# Fitting a helical minibinder to a bacterial acetyltransferase

A lone tyrosine stands out in the binding site of this bacterial acetyltransferase. It lies toward one end of a helical strip of leucine, valine and isoleucine, bordered by positively charged arginines and lysines.

Target sequence: MAAPLASRMREALRNVVVAIRRHYLIRVWKMDIGEGTVISLSAKLDKTNPQGIHIGKYTVVTFGAAILTHDYVNNRDGDVRIGDNCFVGAHSIILPGVTIGDSCIVAAASVVARDVPAGSLVTGNPARVVEANVKTTHYGVRSSRAT

Starting minibinder, 67 residues: MTFEEMKQKVKATGDPKMEQGFEILMALMENPPEIDFDDFADQMDKLSGGNAKEMIQRMLKVLEAPN

The predicted pose of the binder on its target:
């Protein structure tokens, strides 16, 4: 179904604003965000340790996802590293100190408390690997020939 | 580039609507989960006479210009 013209104009405006926010996050907050990576306006990126955020190329951080790089309970930093070609699902939470490899899919509403090997689909709270050897293109879109 | 540096670049355009639009945009940039995007877009449309996208793109060009 084609969106109404007004809705498409709003979406075009949103895309421009998202692009500007990416530059703002990099230049003002000094976050390490790779080429082509898209971060939803509603994603929450930790501003207590913003330089601890490292996101690779052509990854998408979708609406309501949270990337935390400071552990308030233990009052210590923990950098988060997310690889290339990942999909960080809506309302998922990436806890401080976690490394997520390339070509990973974090299912919506997952809480990632441990490192995720490249090519993994993870889900749950705490998130567990439920599929290995996942291959993705940009933004975590599956290109798998596996069944 | 700091917020004050961005503000001064926009002020240098001499366009009061660009200055006001910058403040509205920066409120969204700082608190995106707390800002209703439709309200933001409505404010920018009222300010720009229906050309919010063009105003924001022009603002981006001003901010990206070399010092």
């Amino acid at each position: 179904m084609a969106a109404p013209l007004a809705s498409r104009m709003r979406e075009a405006l949103r895309n421009v604003v998202v692009a500007i926010r990416r530059h703002y996050l990099i230049r003002v907050w000094k976050m390490d965000i790779g080429e082509g990576t898209v971060i939803s306006l509603s994603a929450k990126l930790d501003k207590t340790n913003p330089q601890g955020i490292h996101i690779g190329k052509y990854t998408v951080v979708t609406f309501g996802a949270a990337i935390l790089t400071h552990d308030y309970v233990n009052n210590r930093d923990g950098d988060v590293r997310i690889g290339d070609n990942c999909f960080v699902g809506a309302h998922s939470i990436i806890l401080p100190g976690v490394t997520i490899g390339d070509s990973c899919i974090v299912a919506a509403a997952s809480v990632v408390a441990r490192d995720v090997p490249a090519g993994s689909l993870v889900t749950g709270n705490p998130a567990r690997v439920v599929e290995a050897n996942v291959k993705t293109t940009h933004y975590g879109v599956r290109s798998s020939r596996a069944t | 580039m700091t917020f004050e540096e961005m503000k001064q670049k926009v002020k240098a355009t001499g366009d009061p609507k660009m200055e006001q639009g910058f403040e509205i945009l920066m409120a969204l940039m700082e608190n995106p989960p707390e800002i209703d995007f439709d309200d933001f877009a409505d404010q920018m449309d009222k300010l720009s006479g229906g050309n919010a996208k063009e105003m924001i793109q022009r603002m981006l060009k001003v901010l990206e210009a070399p010092n």

The binder's first two helices meet that tyrosine, Tyr24. Its third and fourth helices cover the target's hydrophobic Leu13, Val16, Val17 and Ile20, while aspartates on the third pair with target Arg10. The loop between the binder's second and third helices rests against target Leu41.

All structures and binding outcomes here are computational estimates, with no measurement behind them. Each mutant makes one substitution in the working design, the best binder predicted so far, and is judged against it.

## 1. P32F

P32F is predicted to impair binding and is not kept. Pro32, in the binder's loop, lies against target Leu41, whereas the phenylalanine mutant cannot be placed reliably on the target. Proline restricts the backbone and takes little room, so the swap may both loosen and crowd the loop.

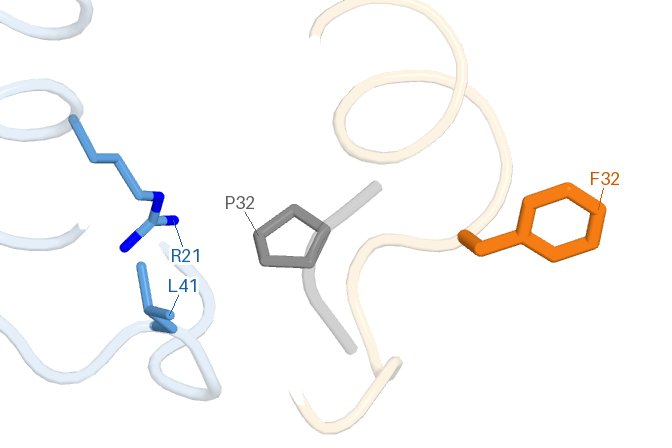
P32F overlaid on the working design's pose near target Arg21 and Leu41, with the old side chain gray, the new one orange and target residues blue. In every panel, a dashed line is a polar contact in that particular model; the text follows the consensus of the predictions, so the two can differ.

## 2. L28K

The calculation disfavors L28K, so leucine stays. Leu28, on the binder's second helix, only grazes target Val17 and Leu41, yet with lysine the modelled complex becomes uncertain. A charge is probably costly beside these nonpolar residues, and it could also disturb the binder's own packing.

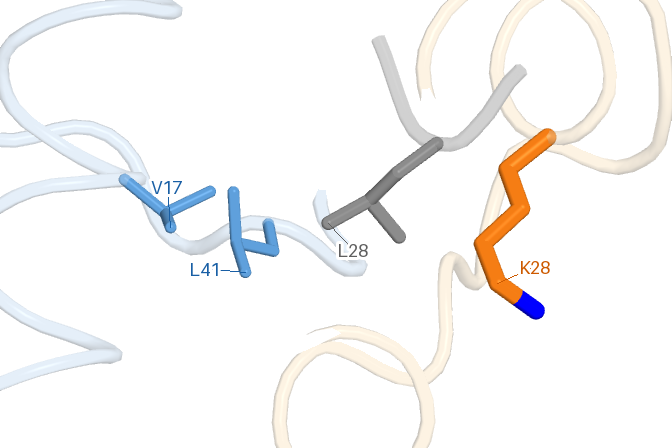
L28K superimposed on the working design's pose, with target Val17 and Leu41.

## 3. L63I

L63I leaves predicted binding about the same and is not adopted. Leu63, on the binder's fourth helix, brushes target Arg27, while isoleucine makes no lasting contact. Elsewhere, gains such as a salt bridge from binder Asp45 to target Arg10 accompany lost packing on target Tyr24 and Val16. A hydrophobic side chain of equal size seems acceptable here.

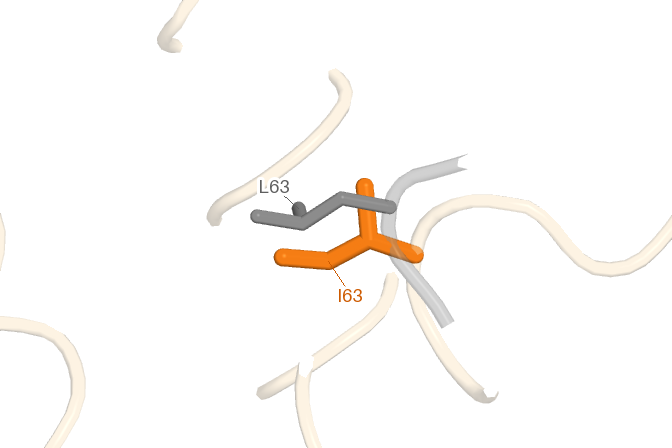
L63I, with no target residue near enough to be drawn.

## 4. E30S

With E30S, predicted binding hardly moves, and glutamate remains. Glu30, on the binder's second helix, hydrogen-bonds to target Tyr24 and forms a salt bridge with Lys47, both of which serine scarcely reaches. Those polar bonds may be worth little in competition with water, or a new pairing of binder Asp45 with target Arg10 may compensate.

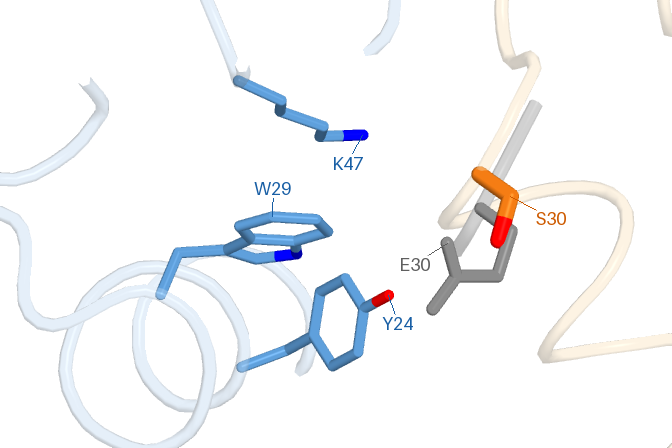
E30S beside target Tyr24, Trp29 and Lys47.

## 5. D38Q

The D38Q mutant is a poorer predicted binder and is set aside. Asp38, on the binder's third helix, holds target Arg10 through a salt bridge and a backbone hydrogen bond. With glutamine, no dependable binding mode emerges. Removing a negative charge from beside this basic patch is a plausible cause.

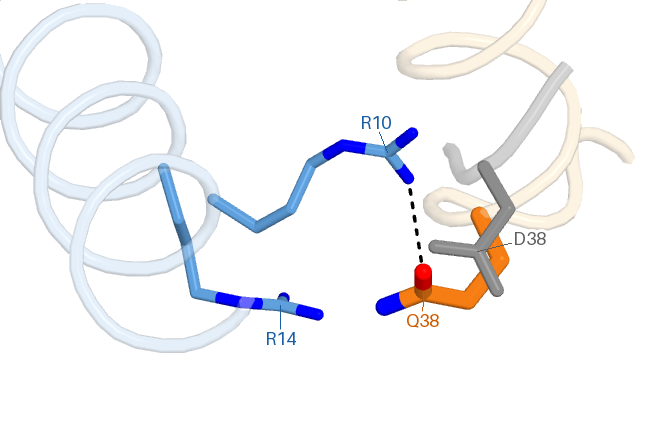
D38Q with target Arg10 and Arg14.

## 6. K46E

K46E makes no appreciable difference to predicted binding, and lysine is retained. Neither side chain keeps a contact with the target from this spot on the binder's third helix, although binder Gln57 slips off target Val16 in the mutant. Extra negative charge apparently offers little without a partner in reach.

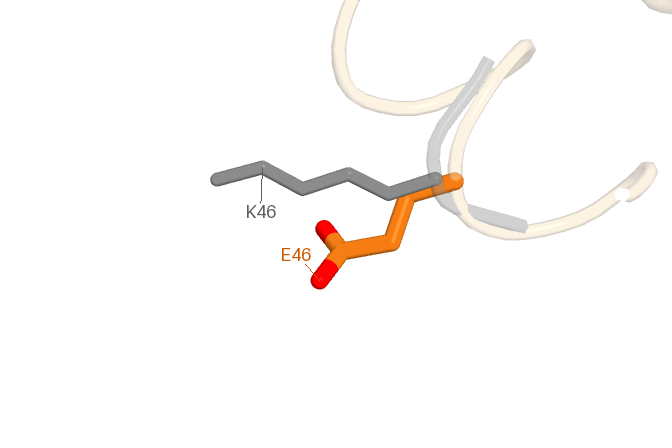
K46E, too far from the target for any of its residues to appear.

## 7. I56W

I56W is predicted to diminish binding, leaving the working design unchanged. Ile56, on the binder's fourth helix, sits against target Val16 and Ile20, but the tryptophan mutant has no well-defined position on the target. Its broad ring system likely needs more room than the facing helices allow.

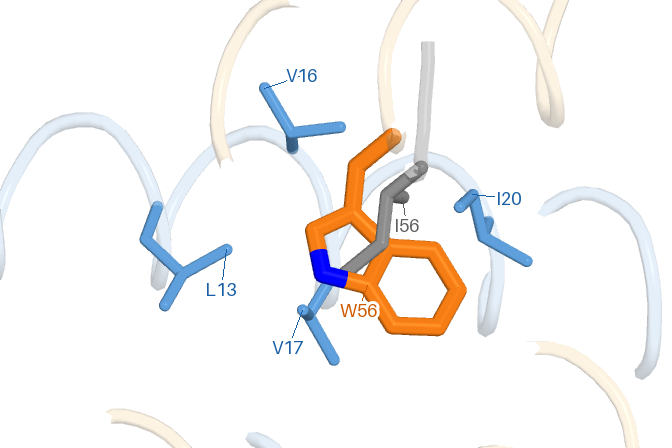
I56W opposite target Leu13, Val16, Val17 and Ile20.

## 8. M29I

M29I is predicted to improve binding and enters the working design. Met29, on the binder's second helix, leans on target Arg21 and Tyr24, and isoleucine keeps both partners, so the contacts alone do not explain the gain. One possibility is that the stiffer, branched side chain fills the same space while giving up less freedom of movement.

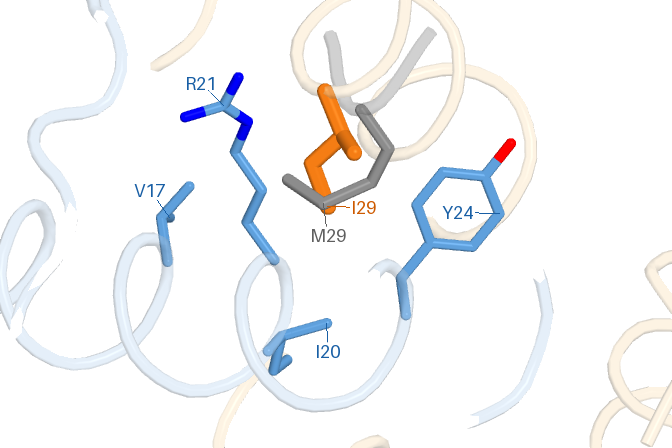
M29I among target Val17, Ile20, Arg21 and Tyr24.

## 9. I29W

The I29W mutant is predicted to bind far worse, so isoleucine stays. Binder Ile29 nestles against target Arg21 and Tyr24, whereas tryptophan leaves the arrangement of the complex in doubt. Since methionine and isoleucine both fit, the likely problem is bulk. Having a tyrosine nearby does not guarantee room for another aromatic ring.

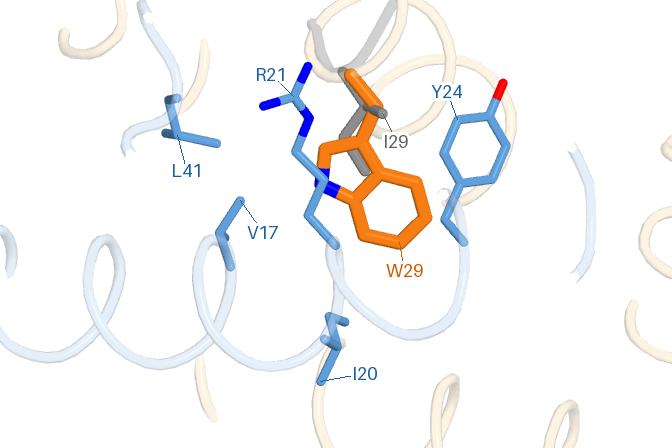
I29W with target Val17, Ile20, Arg21, Tyr24 and Leu41.

## 10. L63N

L63N is strongly disfavored by the calculation and is dropped. In the working design, binder Leu63 makes only glancing contact with target His23 and Arg27, yet the asparagine mutant finds no convincing placement. Such light contacts do not account for so large a loss. Given that isoleucine is tolerated, nonpolar bulk here may support the binder's own fold, a job that polar asparagine would do poorly.

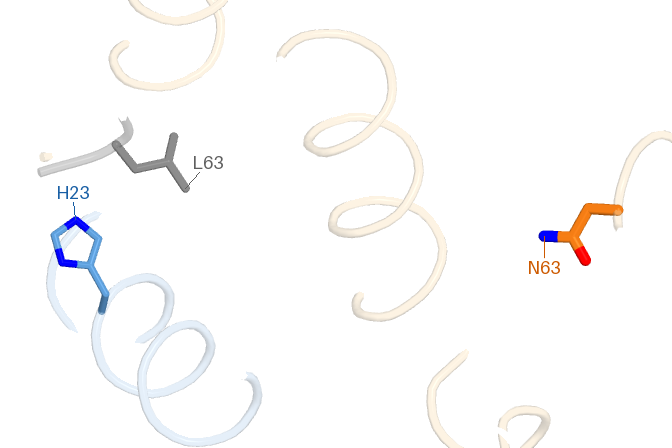
L63N laid over the working design's pose, next to target His23.

## 11. A41D

A41D is predicted to impair binding severely, and alanine is kept. Ala41, on the binder's third helix, lies against target Arg10. Aspartate could in principle pair with that arginine, but the mutant yields no trustworthy complex. Target Leu13 is also close, so the acid is probably pushed into a tight, partly nonpolar space where it must shed its surrounding water.

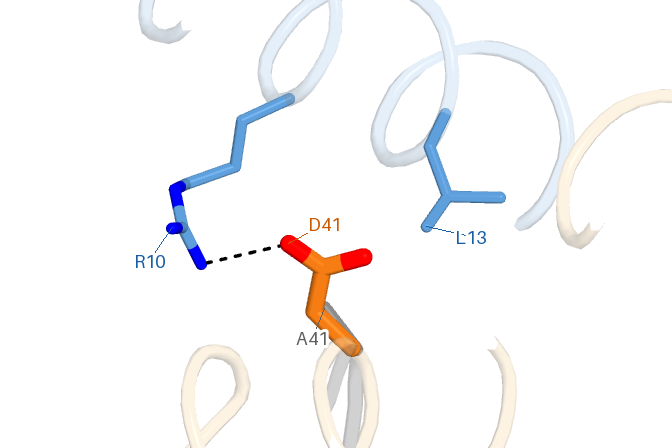
A41D facing target Arg10 and Leu13.

## 12. I56A

I56A is predicted to boost binding greatly and joins M29I in the working design. Before the substitution, binder Ile56 spans target Leu13, Val16 and Ile20, while alanine reaches only Val16. Other binder residues take up the surface: Phe40 now meets target Leu13, Met59 meets Ile20, and Leu60 meets Ala19. Binder Leu25 and Lys53 lose touch with target Val17 and Val16, respectively.

The pattern suggests that isoleucine props the helices apart and that alanine lets its neighbors settle onto the hydrophobic strip. This reading also fits the poor result with tryptophan. A residue can make fewer contacts of its own and still improve the overall fit.

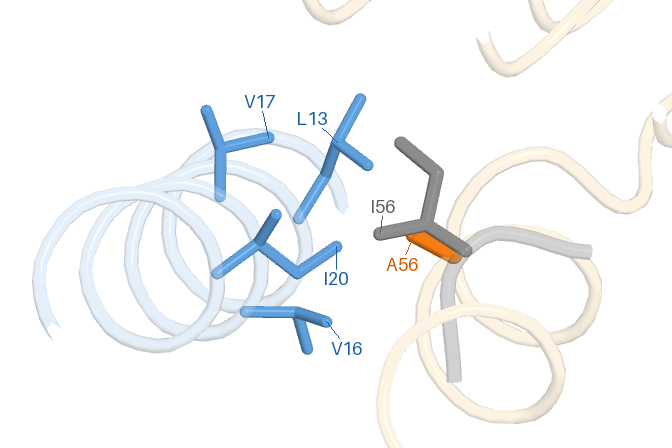
I56A across from target Leu13, Val16, Val17 and Ile20.

## 13. K53L

K53L is essentially neutral for predicted binding and is not carried forward. Lysine and leucine both rest on target Ala12 from the binder's fourth helix. Along that helix, Leu60 gains contact with target Val16, while Ala52 and Gln57 part from target Leu13 and Val16. The more hydrophobic side chain seems to redistribute the packing without adding to it.

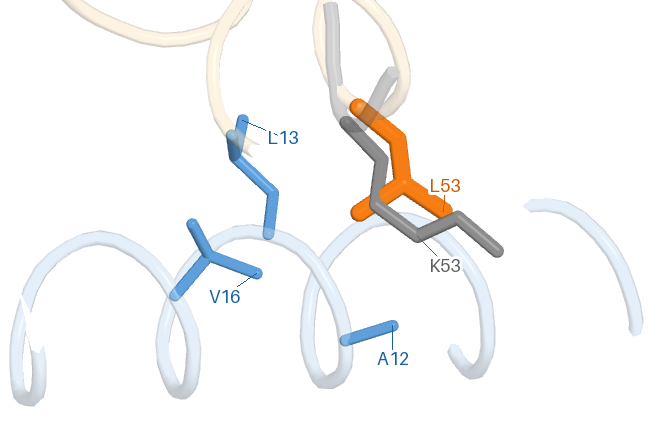
K53L near target Ala12, Leu13 and Val16.

## 14. A41E

The A41E mutant is a much poorer predicted binder and is discarded. Binder Ala41 now just skims target Leu13, whereas glutamate presses against both Leu13 and Arg10 and forms a salt bridge with the arginine. Binder Pro32 also picks up target Ser42.

The added contacts do not explain the loss. Taken with A41D, the result suggests that fitting a larger, charged group beside target Leu13 costs more than a salt bridge can repay. Both substitutions change size and charge together, so those effects cannot be separated.

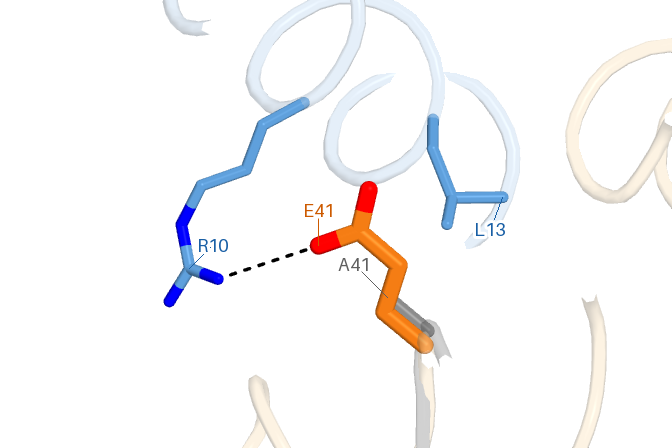
A41E alongside target Arg10 and Leu13.

## 15. A56V

A56V is predicted to diminish binding sharply, so alanine remains. Valine keeps binder Ala56's contact with target Val16 and adds Leu13, and binder Leu25 regains target Val17. However, binder Met59 and Leu60 come away from target Ile20 and Ala19, and binder Met1 leaves target Arg27.

The Met59 and Leu60 contacts are among those that appear with I56A, which supports the idea that bulk at position 56 holds the fourth helix off the target. Alanine also favors a helical backbone more than valine or isoleucine does, and that may contribute.

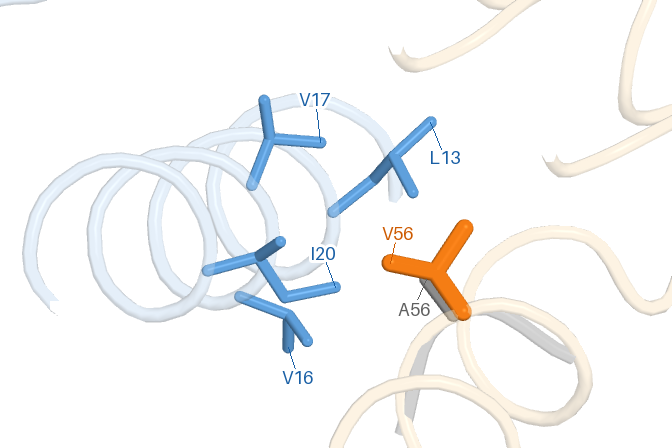
A56V with target Leu13, Val16, Val17 and Ile20.

## 16. L63A

With L63A, the design is predicted to bind far worse, and leucine is retained. Binder Leu63 makes a backbone hydrogen bond with target His23 in the working design. Alanine instead lies against His23 and makes a backbone hydrogen bond with target Arg27, while binder Leu60 and Glu64 gain contacts with target Val16 and His23.

The losses reach across the interface: binder Met6 no longer touches target Tyr24, binder Glu30 loses its hydrogen bond to that tyrosine, and binder Met59 leaves target Ile20. Together with the isoleucine and asparagine results, this suggests that a sizeable hydrophobic residue at position 63 keeps the binder's helices aligned.

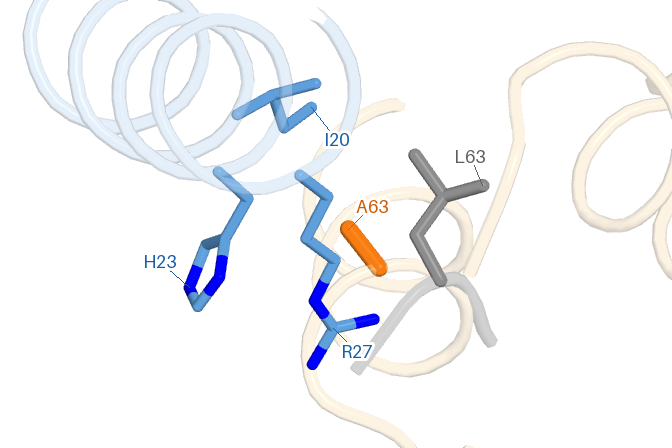
L63A beside target Ile20, His23 and Arg27.

## 17. Q57N

Q57N has little effect on predicted binding, and glutamine stays. Both amides touch target Val16 from the binder's fourth helix, and no other contact changes. The position appears to tolerate a slightly shorter side chain of the same chemistry.

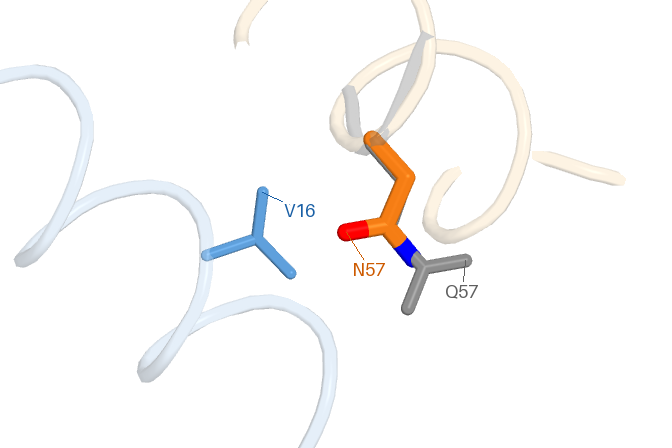
Q57N next to target Val16.

## 18. P33D

P33D is favored by the calculation and is added to the working design. Pro33, in the binder's loop, has no persistent partner on the target, whereas aspartate forms a salt bridge with target Lys44. Neighboring binder Pro32 also gains contact with target Ser42. The new charge pair probably helps, perhaps along with a backbone freed to adjust.

Binder Asp38 loses its salt bridge to target Arg10 in this mutant, so that particular bond seems dispensable here. The penalty for D38Q may reflect a broader need for negative charge near the target's arginines.

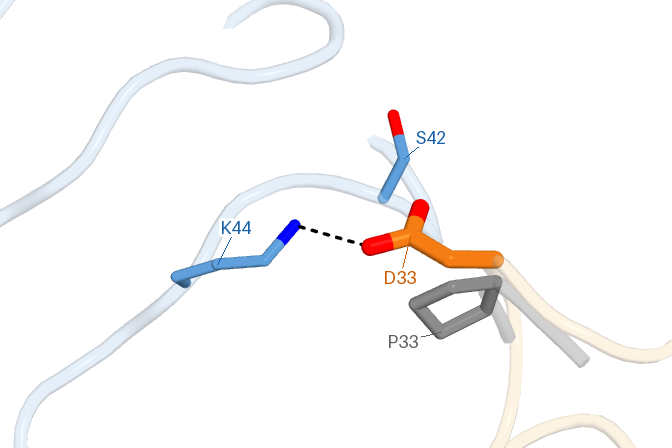
P33D with target Ser42 and Lys44.

## The final design

The best design of the series is M29I/P33D/I56A. It is predicted to bind far better than the starting minibinder, and its interface is modelled with confidence.

Final sequence: MTFEEMKQKVKATGDPKMEQGFEILMALIENPDEIDFDDFADQMDKLSGGNAKEMAQRMLKVLEAPN

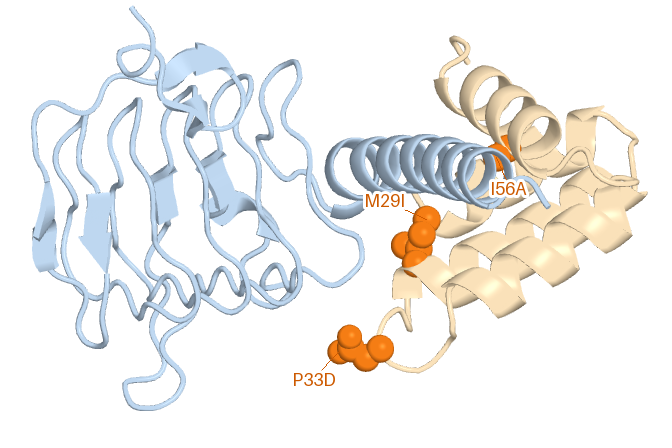
The whole final complex, with the target pale blue, the binder pale orange and the side chains of M29I/P33D/I56A as orange spheres.

## What this target wants from a binder

The predictions favor close hydrophobic packing along the target's helix. Binder Phe37 and Phe40 cover the Leu13 end, Leu25, Met59 and Leu60 gather around target Ile20, and Met6, Met26 and Ile29 meet target Tyr24. At binder position 29, isoleucine is preferred to methionine, and tryptophan appears much too large.

Where the helices seem to approach most closely, alanine is favored. At binder position 56 even valine is costly, and at position 41 both acids are best avoided despite the nearby arginine. Light contact does not make a position free to change: the calculations favor keeping binder Pro32, Leu28 and a leucine-sized hydrophobic residue at 63.

Around the edge, the predictions favor acids that face the target's basic residues, with binder Asp33 at target Lys44 and Asp38 near target Arg10, where binder Asp42 also forms a salt bridge. An acid with no partner, as at binder position 46, brings no predicted gain. Binder positions 30, 53 and 57 each tolerate the one substitution tried and may offer room for variation.